Reshaping a minibinder for a bacterial HIT domain protein

The target is a bacterial HIT domain-containing protein: MCYDKNNTFAKILRGDIPSNTIYEDYYTLAFKDIDPCTPFHVLIVPKGDYVSLSDFSQKASDSEILGFVRAIGNIIYQFNLAEKGYRIVANSGSDANQEVLHFHLHMLAGRKLGSMCK

The starting minibinder is: SIAQRISAIFIALRQIEHRLRAGAADEEMRRRIEEIKRALEERWRPGISPERLRELLAELAERARELASQ

Folding the sequences together gives this model.
């Protein structure tokens, strides 16, 4: 599967369309989901061209991987999510309904989240 | 926290980049913006004193504000 540089998140990353950015560093951008399902619903993306978690894990440099994980931690701290808790979801492929083929995590928090699966 | 200060500078630079979407003169500004981003990544070192880190962040925040005025 080839990375499509015209996907929505690629456009957000290079500034072609706006986003409600809540965190950025050298490796990572995080912005509010436009259709949130929880009071805190943020998308966290690495800046490199990776379609999924497995693609990221196989192709990203050590610095990119470390930077991405550190950014997740920084967001948790900045928004005080550790005490009440949060859920991180990575969707990949059609069974998970991945619609944008740029690797991203959903971070969900701000209320009780319910069971993982039905 | 240090991560919050770094993030604020990156967000400010992104807002400048949004304003610079048109024009060839914007390429020089983008290079200067990238220099600030690299300095934030490369000049921070484990063991840097808190005072020197605060000075570095203040310097880079000032550079970002200077670019915003152009």
């Amino acid at each position: 599967m080839c990375y499509d540089k015209n996907n929505t998140f690629a456009k957000i990353l290079r500034g072609d369309i706006p986003s409600n950015t809540i965190y950025e560093d050298y490796y990572t951008l995080a912005f509010k989901d436009i259709d949130p399902c929880t009071p805190f619903h943020v998308l966290i993306v690495p800046k490199g061209d990776y379609v999924s978690l497995s693609d990221f894990s196989q192709k990203a440099s050590d610095s990119e991987i470390l930077g991405f994980v550190r950014a997740i931690g920084n967001i948790i701290y900045q928004f005080n999510l550790a005490e009440k808790g949060y859920r991180i979801v990575a969707n990949s492929g059609s069974d998970a309904n991945q619609e944008v083929l740029h690797f991203h995590l959903h971070m969900l928090a701000g209320r009780k989240l319910g069971s993982m699966c039905k | 926290s240090i991560a919050q200060r770094i993030s604020a500078i990156f967000i400010a630079l992104r807002q400048i980049e949004h304003r610079l979407r048109a024009g060839a003169a914007d390429e020089e500004m983008r290079r200067r913006i990238e220099e600030i981003k690299r300095a934030l990544e490369e000049r921070w070192r484990p063991g840097i004193s808190p005072e020197r880190l605060r000075e570095l962040l203040a310097e880079l925040a000032e550079r970002a504000r200077e670019l915003a005025s152009q």

Nothing here is measured: every structure and every effect on binding is a model's prediction.

Glu41, in the binder's second helix, rests against the target's Tyr26 and Tyr27 and hydrogen-bonds to the latter. Gain, loss or no change from Glu41Tyr? A predicted gain, so this variant becomes the parent sequence for the next step. Tyr41 keeps those contacts, and the binder's His18 now reaches the target's Pro18. An aromatic ring probably suits the two loop tyrosines better than a carboxylate does.

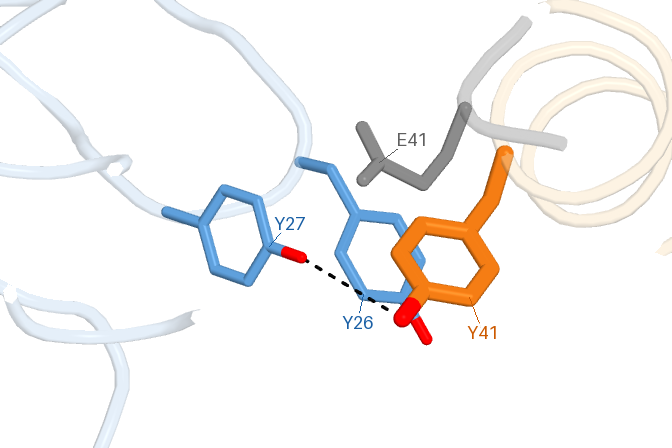
Glu41Tyr beside target Tyr26 and Tyr27, with the old side chain gray, the new one orange and target residues blue. These views use one predicted model apiece and draw its polar contacts as dashes; the text goes by what most predictions agree on, which may be fewer bonds.

In the binder's first helix, Ser7 touches target Tyr23 and hydrogen-bonds to the backbone of target Glu24, while His18 lies against target Gly15 and Pro18. What happens to binding with Ser7Trp and His18Thr? It likely falls sharply, and no reliable complex emerges. Tryptophan may be too bulky so near the target's backbone, though either substitution could be responsible.

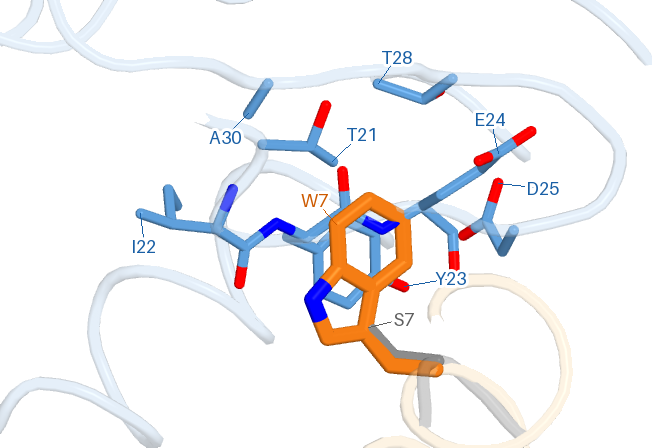
Ser7Trp laid onto the parent's pose, near target Tyr23, Glu24 and Asp25.

The binder's Arg21, in the first helix, and Arg43, in a loop, have no stable target contacts in the parent sequence. Are Arg21Asn and Arg43Pro likely to reinforce the interaction? Yes, it is likely reinforced, and both are carried forward. Asn21 hydrogen-bonds to the target's backbone at Arg14 and Gly15, a job well suited to a short amide. Pro43 finds no lasting partner but may stiffen its loop, so the credit cannot be assigned.

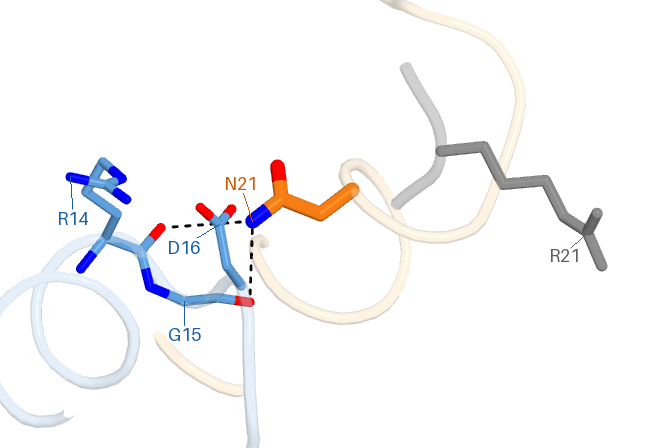
Arg21Asn beside target Arg14, Gly15 and Asp16.

The binder's Phe10, midway along the first helix, lies across target Glu24, Asp25 and Tyr26. Does Phe10Leu disrupt association? Yes, severely, the model predicts. Leu10 loses Tyr26 and the binder shifts, parting its His18 from target Gly15 and its Asn21 from target Arg14. The broad ring seems necessary to span this patch.

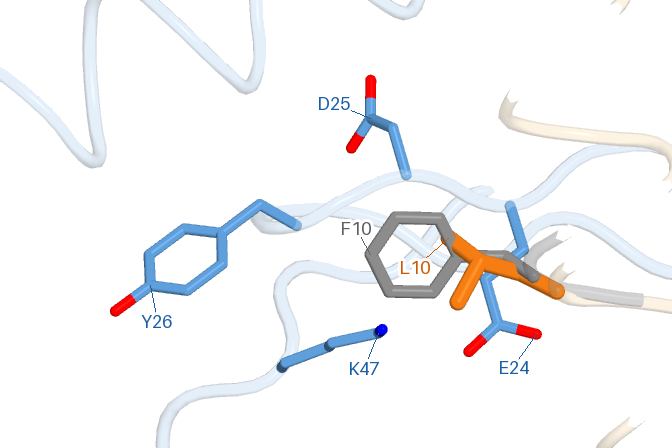
Phe10Leu with target Glu24, Asp25, Tyr26 and Lys47.

A turn beyond Phe10, the binder's Arg14 forms a salt bridge with target Glu24, hydrogen-bonds to the backbone of target Ile12 and Leu13, and touches target Leu29. Its Arg38, in the second helix, has no steady partner. Gain, loss or no change from Phe10Leu, Arg14His and Arg38Lys? A large predicted loss, with no dependable placement of the binder. Phe10Leu is already damaging alone, and histidine, short and mostly neutral, probably cannot replace arginine's bonds.

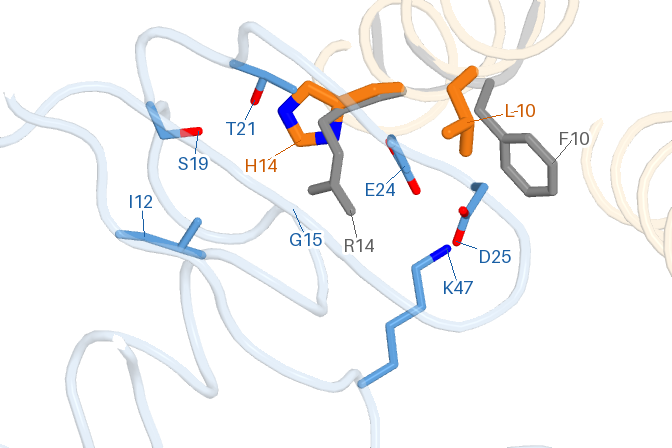
Arg14His and Phe10Leu laid onto the parent's pose, near target Ile12, Glu24 and Asp25.

The binder's His18 now hydrogen-bonds to the backbone of target Gly15 and nestles against that residue and target Pro18. What happens to binding in the His18Val variant? It likely drops steeply. The binder sits differently, and Val18 holds no stable contact. Valine's side chain cannot hydrogen-bond, and its branching near the backbone may also unsettle the helix.

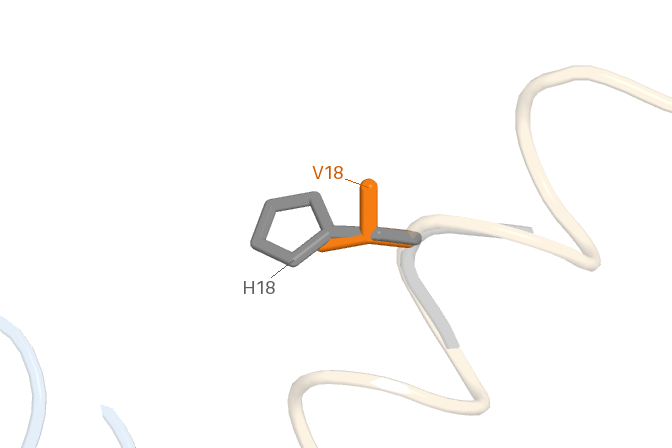
His18Val, with the parent binder laid onto the variant's pose.

The binder's Tyr41 still leans on target Tyr26 and Tyr27. Is the interaction likely to be reinforced by Tyr41Met? No, it is likely much undermined. Met41 makes no lasting contact, while binder His18 loses target Pro18 and binder Asn21 loses its bond to target Arg14. A flexible hydrophobic chain appears to be a poor stand-in for a flat ring.

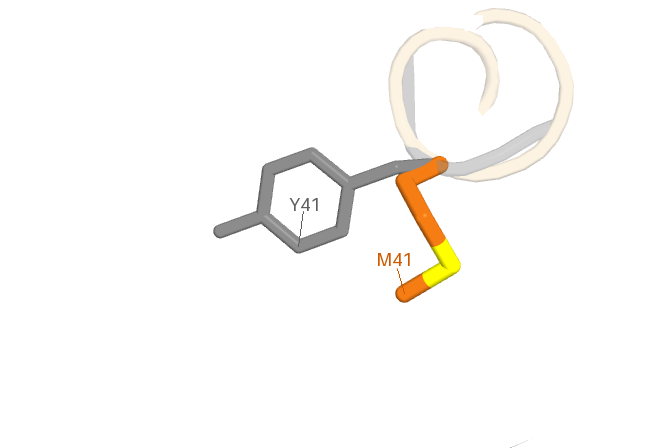
Tyr41Met, with the parent binder laid onto the variant's pose.

This step returns to the binder's Phe10, spread over target Glu24 through Tyr26. Does Phe10Val disrupt association? Yes, the predicted disruption is severe, and the model cannot place the binder with confidence. Valine, smaller even than leucine, presumably leaves much of the patch uncovered.

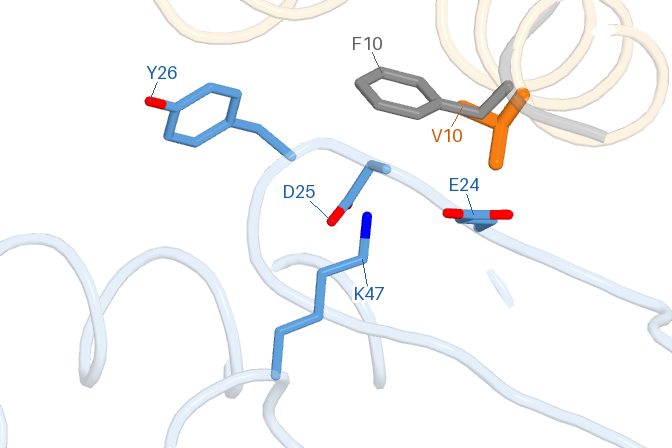
Phe10Val laid onto the parent's pose, near target Glu24, Asp25 and Tyr26.

Consider again the binder's Tyr41, against target Tyr26 and Tyr27. Gain, loss or no change from Tyr41Trp? A predicted loss, though milder than with methionine. Trp41 keeps Tyr26 but gives up Tyr27, and binder His18 leaves target Pro18. Aromatic character seems helpful, but the larger ring may not fit both tyrosines.

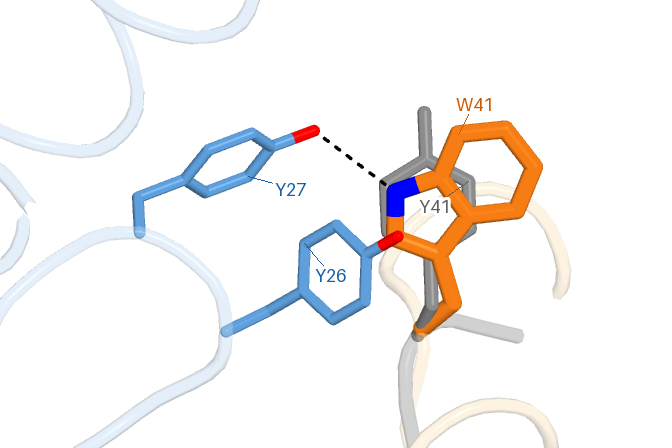
Tyr41Trp beside target Tyr26 and Tyr27.

Along the binder's first helix, Gln4 meets target Gln78, Ile6 grazes target Glu24 and Asp25, and Ile11 rests on target Thr21. What happens to binding with Gln4Thr, Ile6Leu and Ile11Val? It likely goes far down. Thr4 only brushes Gln78, Leu6 meets target Tyr26, and Val11 moves to target Tyr23. Binder His18 and Asn21 lose target Gly15 and Arg14, respectively. The altered shapes may reseat the helix, but no single substitution can be blamed.

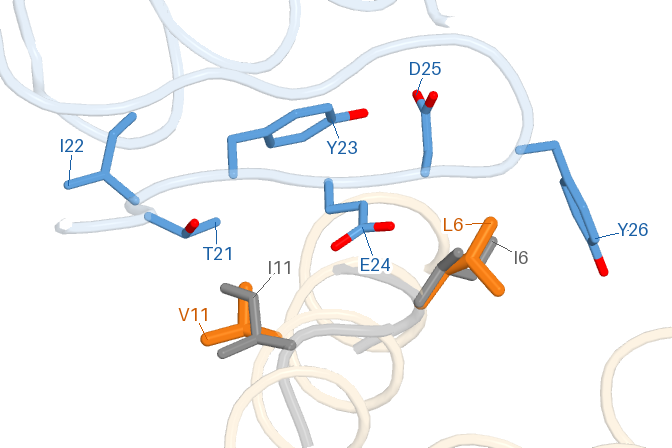
Ile11Val and Ile6Leu along the target stretch from Thr21 to Tyr26.

In the parent sequence, Phe10 covers target Glu24 through Tyr26, and His18 holds target Gly15 and Pro18. Are Phe10Leu and His18Val together likely to reinforce the interaction? No, they likely undermine it greatly. The binder shifts, leaving Leu10 skimming target Tyr77 and Gln78 and Val18 without a steady partner. Binder Ala3 also loses target Asn74, and binder Tyr41 loses target Tyr27. Neither substitution appears to compensate for the other.

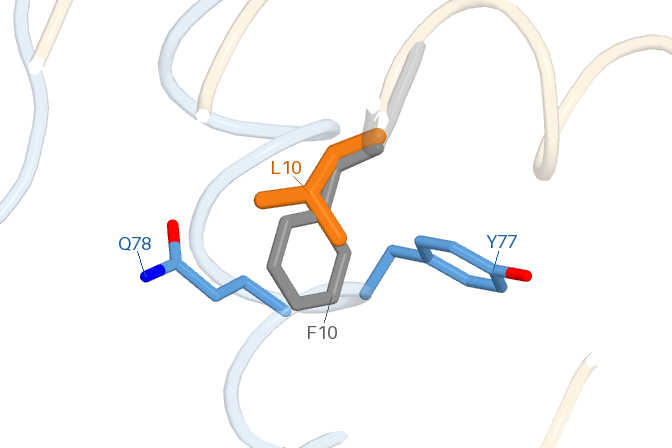
Phe10Leu near target Tyr77 and Gln78, with the parent binder laid onto the variant's pose.

The binder's Ser7 bonds to the target's backbone at Glu24, its Asn21 does so at Arg14 and Gly15, and its Arg38 has no stable contact. Do Ser7Met, Asn21Tyr and Arg38Ile disrupt association? Yes, heavily, by prediction, and no trustworthy arrangement is found. Replacing two small hydrogen-bonding residues with bulky ones is a plausible cause, although the three effects are not separated.

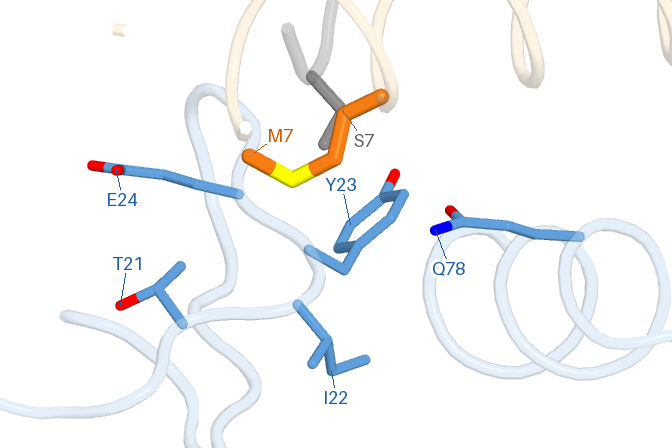
Ser7Met among target Thr21, Ile22, Tyr23, Glu24 and Gln78.

Where the binder's Phe10 meets target Glu24, Asp25 and Tyr26, does Phe10Ile bring a gain, a loss or no change? A large predicted loss, with the binder's position left uncertain. Leucine, valine and isoleucine all fare badly, suggesting that the ring's shape matters beyond its hydrophobicity.

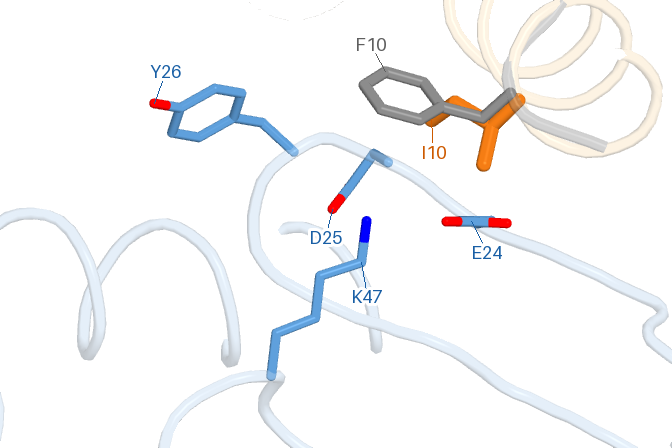
Phe10Ile laid onto the parent's pose, near target Glu24, Asp25 and Tyr26.

The binder's Asn21 hydrogen-bonds to the backbone of target Arg14 and Gly15. What happens to binding in the Asn21Leu variant? It likely goes down. Leu21 keeps no steady contact. Leucine is similar in shape but nonpolar, which points to the amide as the useful feature.

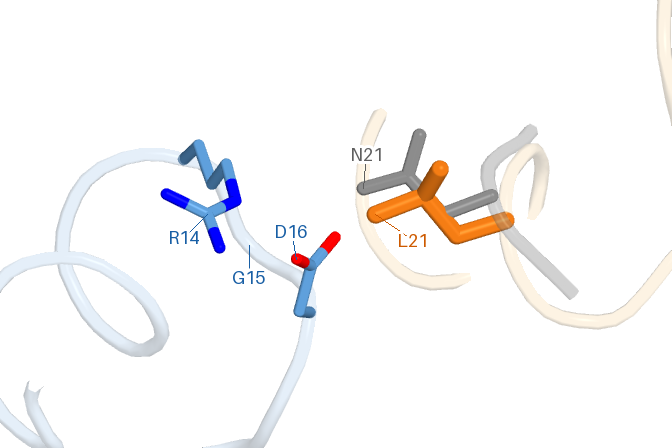
Asn21Leu beside target Arg14, Gly15 and Asp16.

The binder's Ser7 sits against target Tyr23 and bonds to the backbone of target Glu24. Is the interaction likely to be reinforced by Ser7Asp? No, it is likely badly undermined, and no convincing complex forms in the model. Aspartate is fairly small, but its negative charge may be repelled by target Glu24 and Asp25, and it lacks serine's hydroxyl donor.

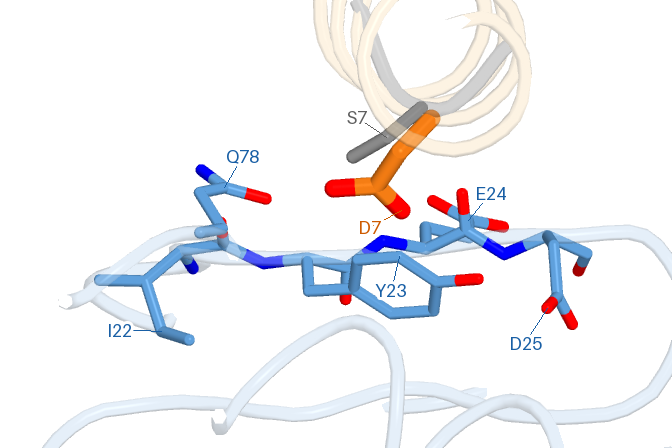
Ser7Asp laid onto the parent's pose, near target Tyr23, Glu24 and Asp25.

Early in the binder's first helix, Ala3 touches target Asn74, while farther along Phe10 spans target Glu24 through Tyr26. Do Ala3Ile and Phe10Arg disrupt association? Yes, a major disruption is predicted, with no reliable docking. Arginine might seem suited to acidic neighbors, but losing the ring probably outweighs any attraction. Ile3 may add to the harm.

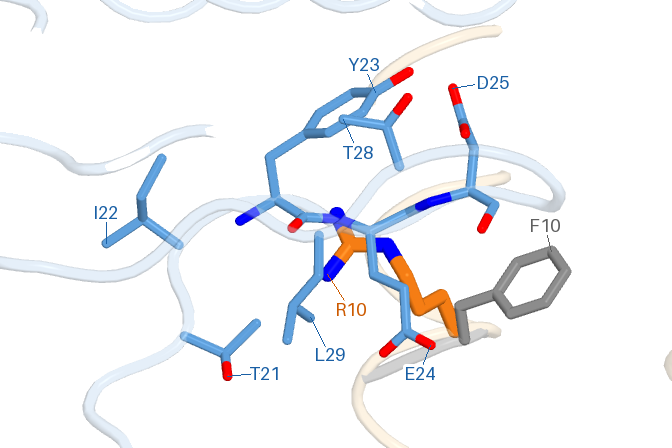
Phe10Arg laid onto the parent's pose, near target Tyr23, Glu24, Asp25 and Leu29.

The binder's Ala3 rests on target Asn74, whereas its Met29 and Ala39, in the second helix, have no stable target contacts. Gain, loss or no change from Ala3Pro, Met29Leu and Ala39Glu? A predicted gain, and all three are kept. Pro3 still touches Asn74, binder Lys37 reaches target Tyr26, and binder Tyr41 bonds through its backbone to target Tyr27. However, binder His18 loses target Gly15 and Pro18, and binder Arg14 nears the like-charged target Lys47. These mixed changes do not clearly explain the gain. Proline is often tolerated at a helix's start, and the substitutions may act through the binder's own fold.

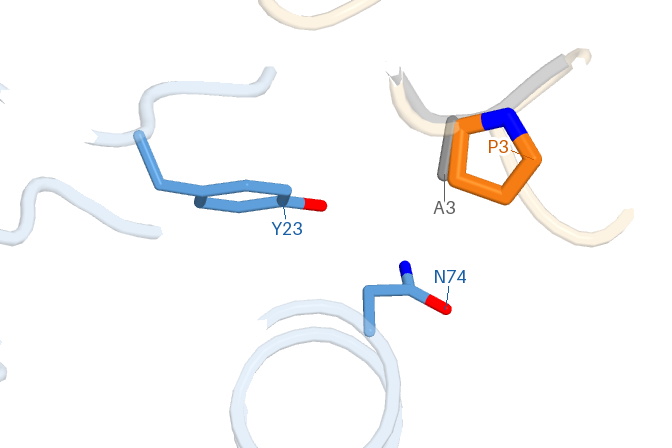
Ala3Pro beside target Tyr23 and Asn74.

This variant is the best overall, with a confidently modelled interface and far better predicted binding than the start. It carries Ala3Pro, Arg21Asn, Met29Leu, Ala39Glu, Glu41Tyr and Arg43Pro: SIPQRISAIFIALRQIEHRLNAGAADEELRRRIEEIKRELYEPWRPGISPERLRELLAELAERARELASQ

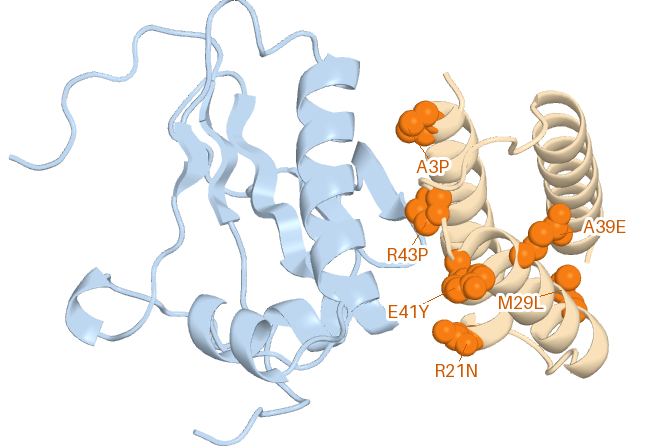
The final complex, with the target pale blue, the binder pale orange and side chains that differ from the start as orange spheres.

The predictions favor a binder whose first helix follows the target from Thr21 to Tyr26. It needs a small, neutral hydrogen-bonding residue at position 7 and a phenyl ring at position 10. The binder's Arg14 ties target Glu24 to the nearby target backbone, while its Pro3, Gln4 and Ile11 add packing, though none of these is tested alone. Asparagine is preferred to leucine at binder position 21, and histidine to valine at 18, even though neither is among the final interface's contacts.

At binder position 41, the predictions favor tyrosine, facing the target's Tyr26 and Tyr27 loop. In the final model, binder Lys37 and Pro43 also press on that loop, and binder Trp44, never substituted, lies against target Tyr27, Ser63, Leu66, Gly67 and Arg70. The changes to avoid in the binder are aliphatic residues at 10, negative charge and probably bulk at 7, nonpolar replacements at 18 and 21, and methionine or tryptophan at 41.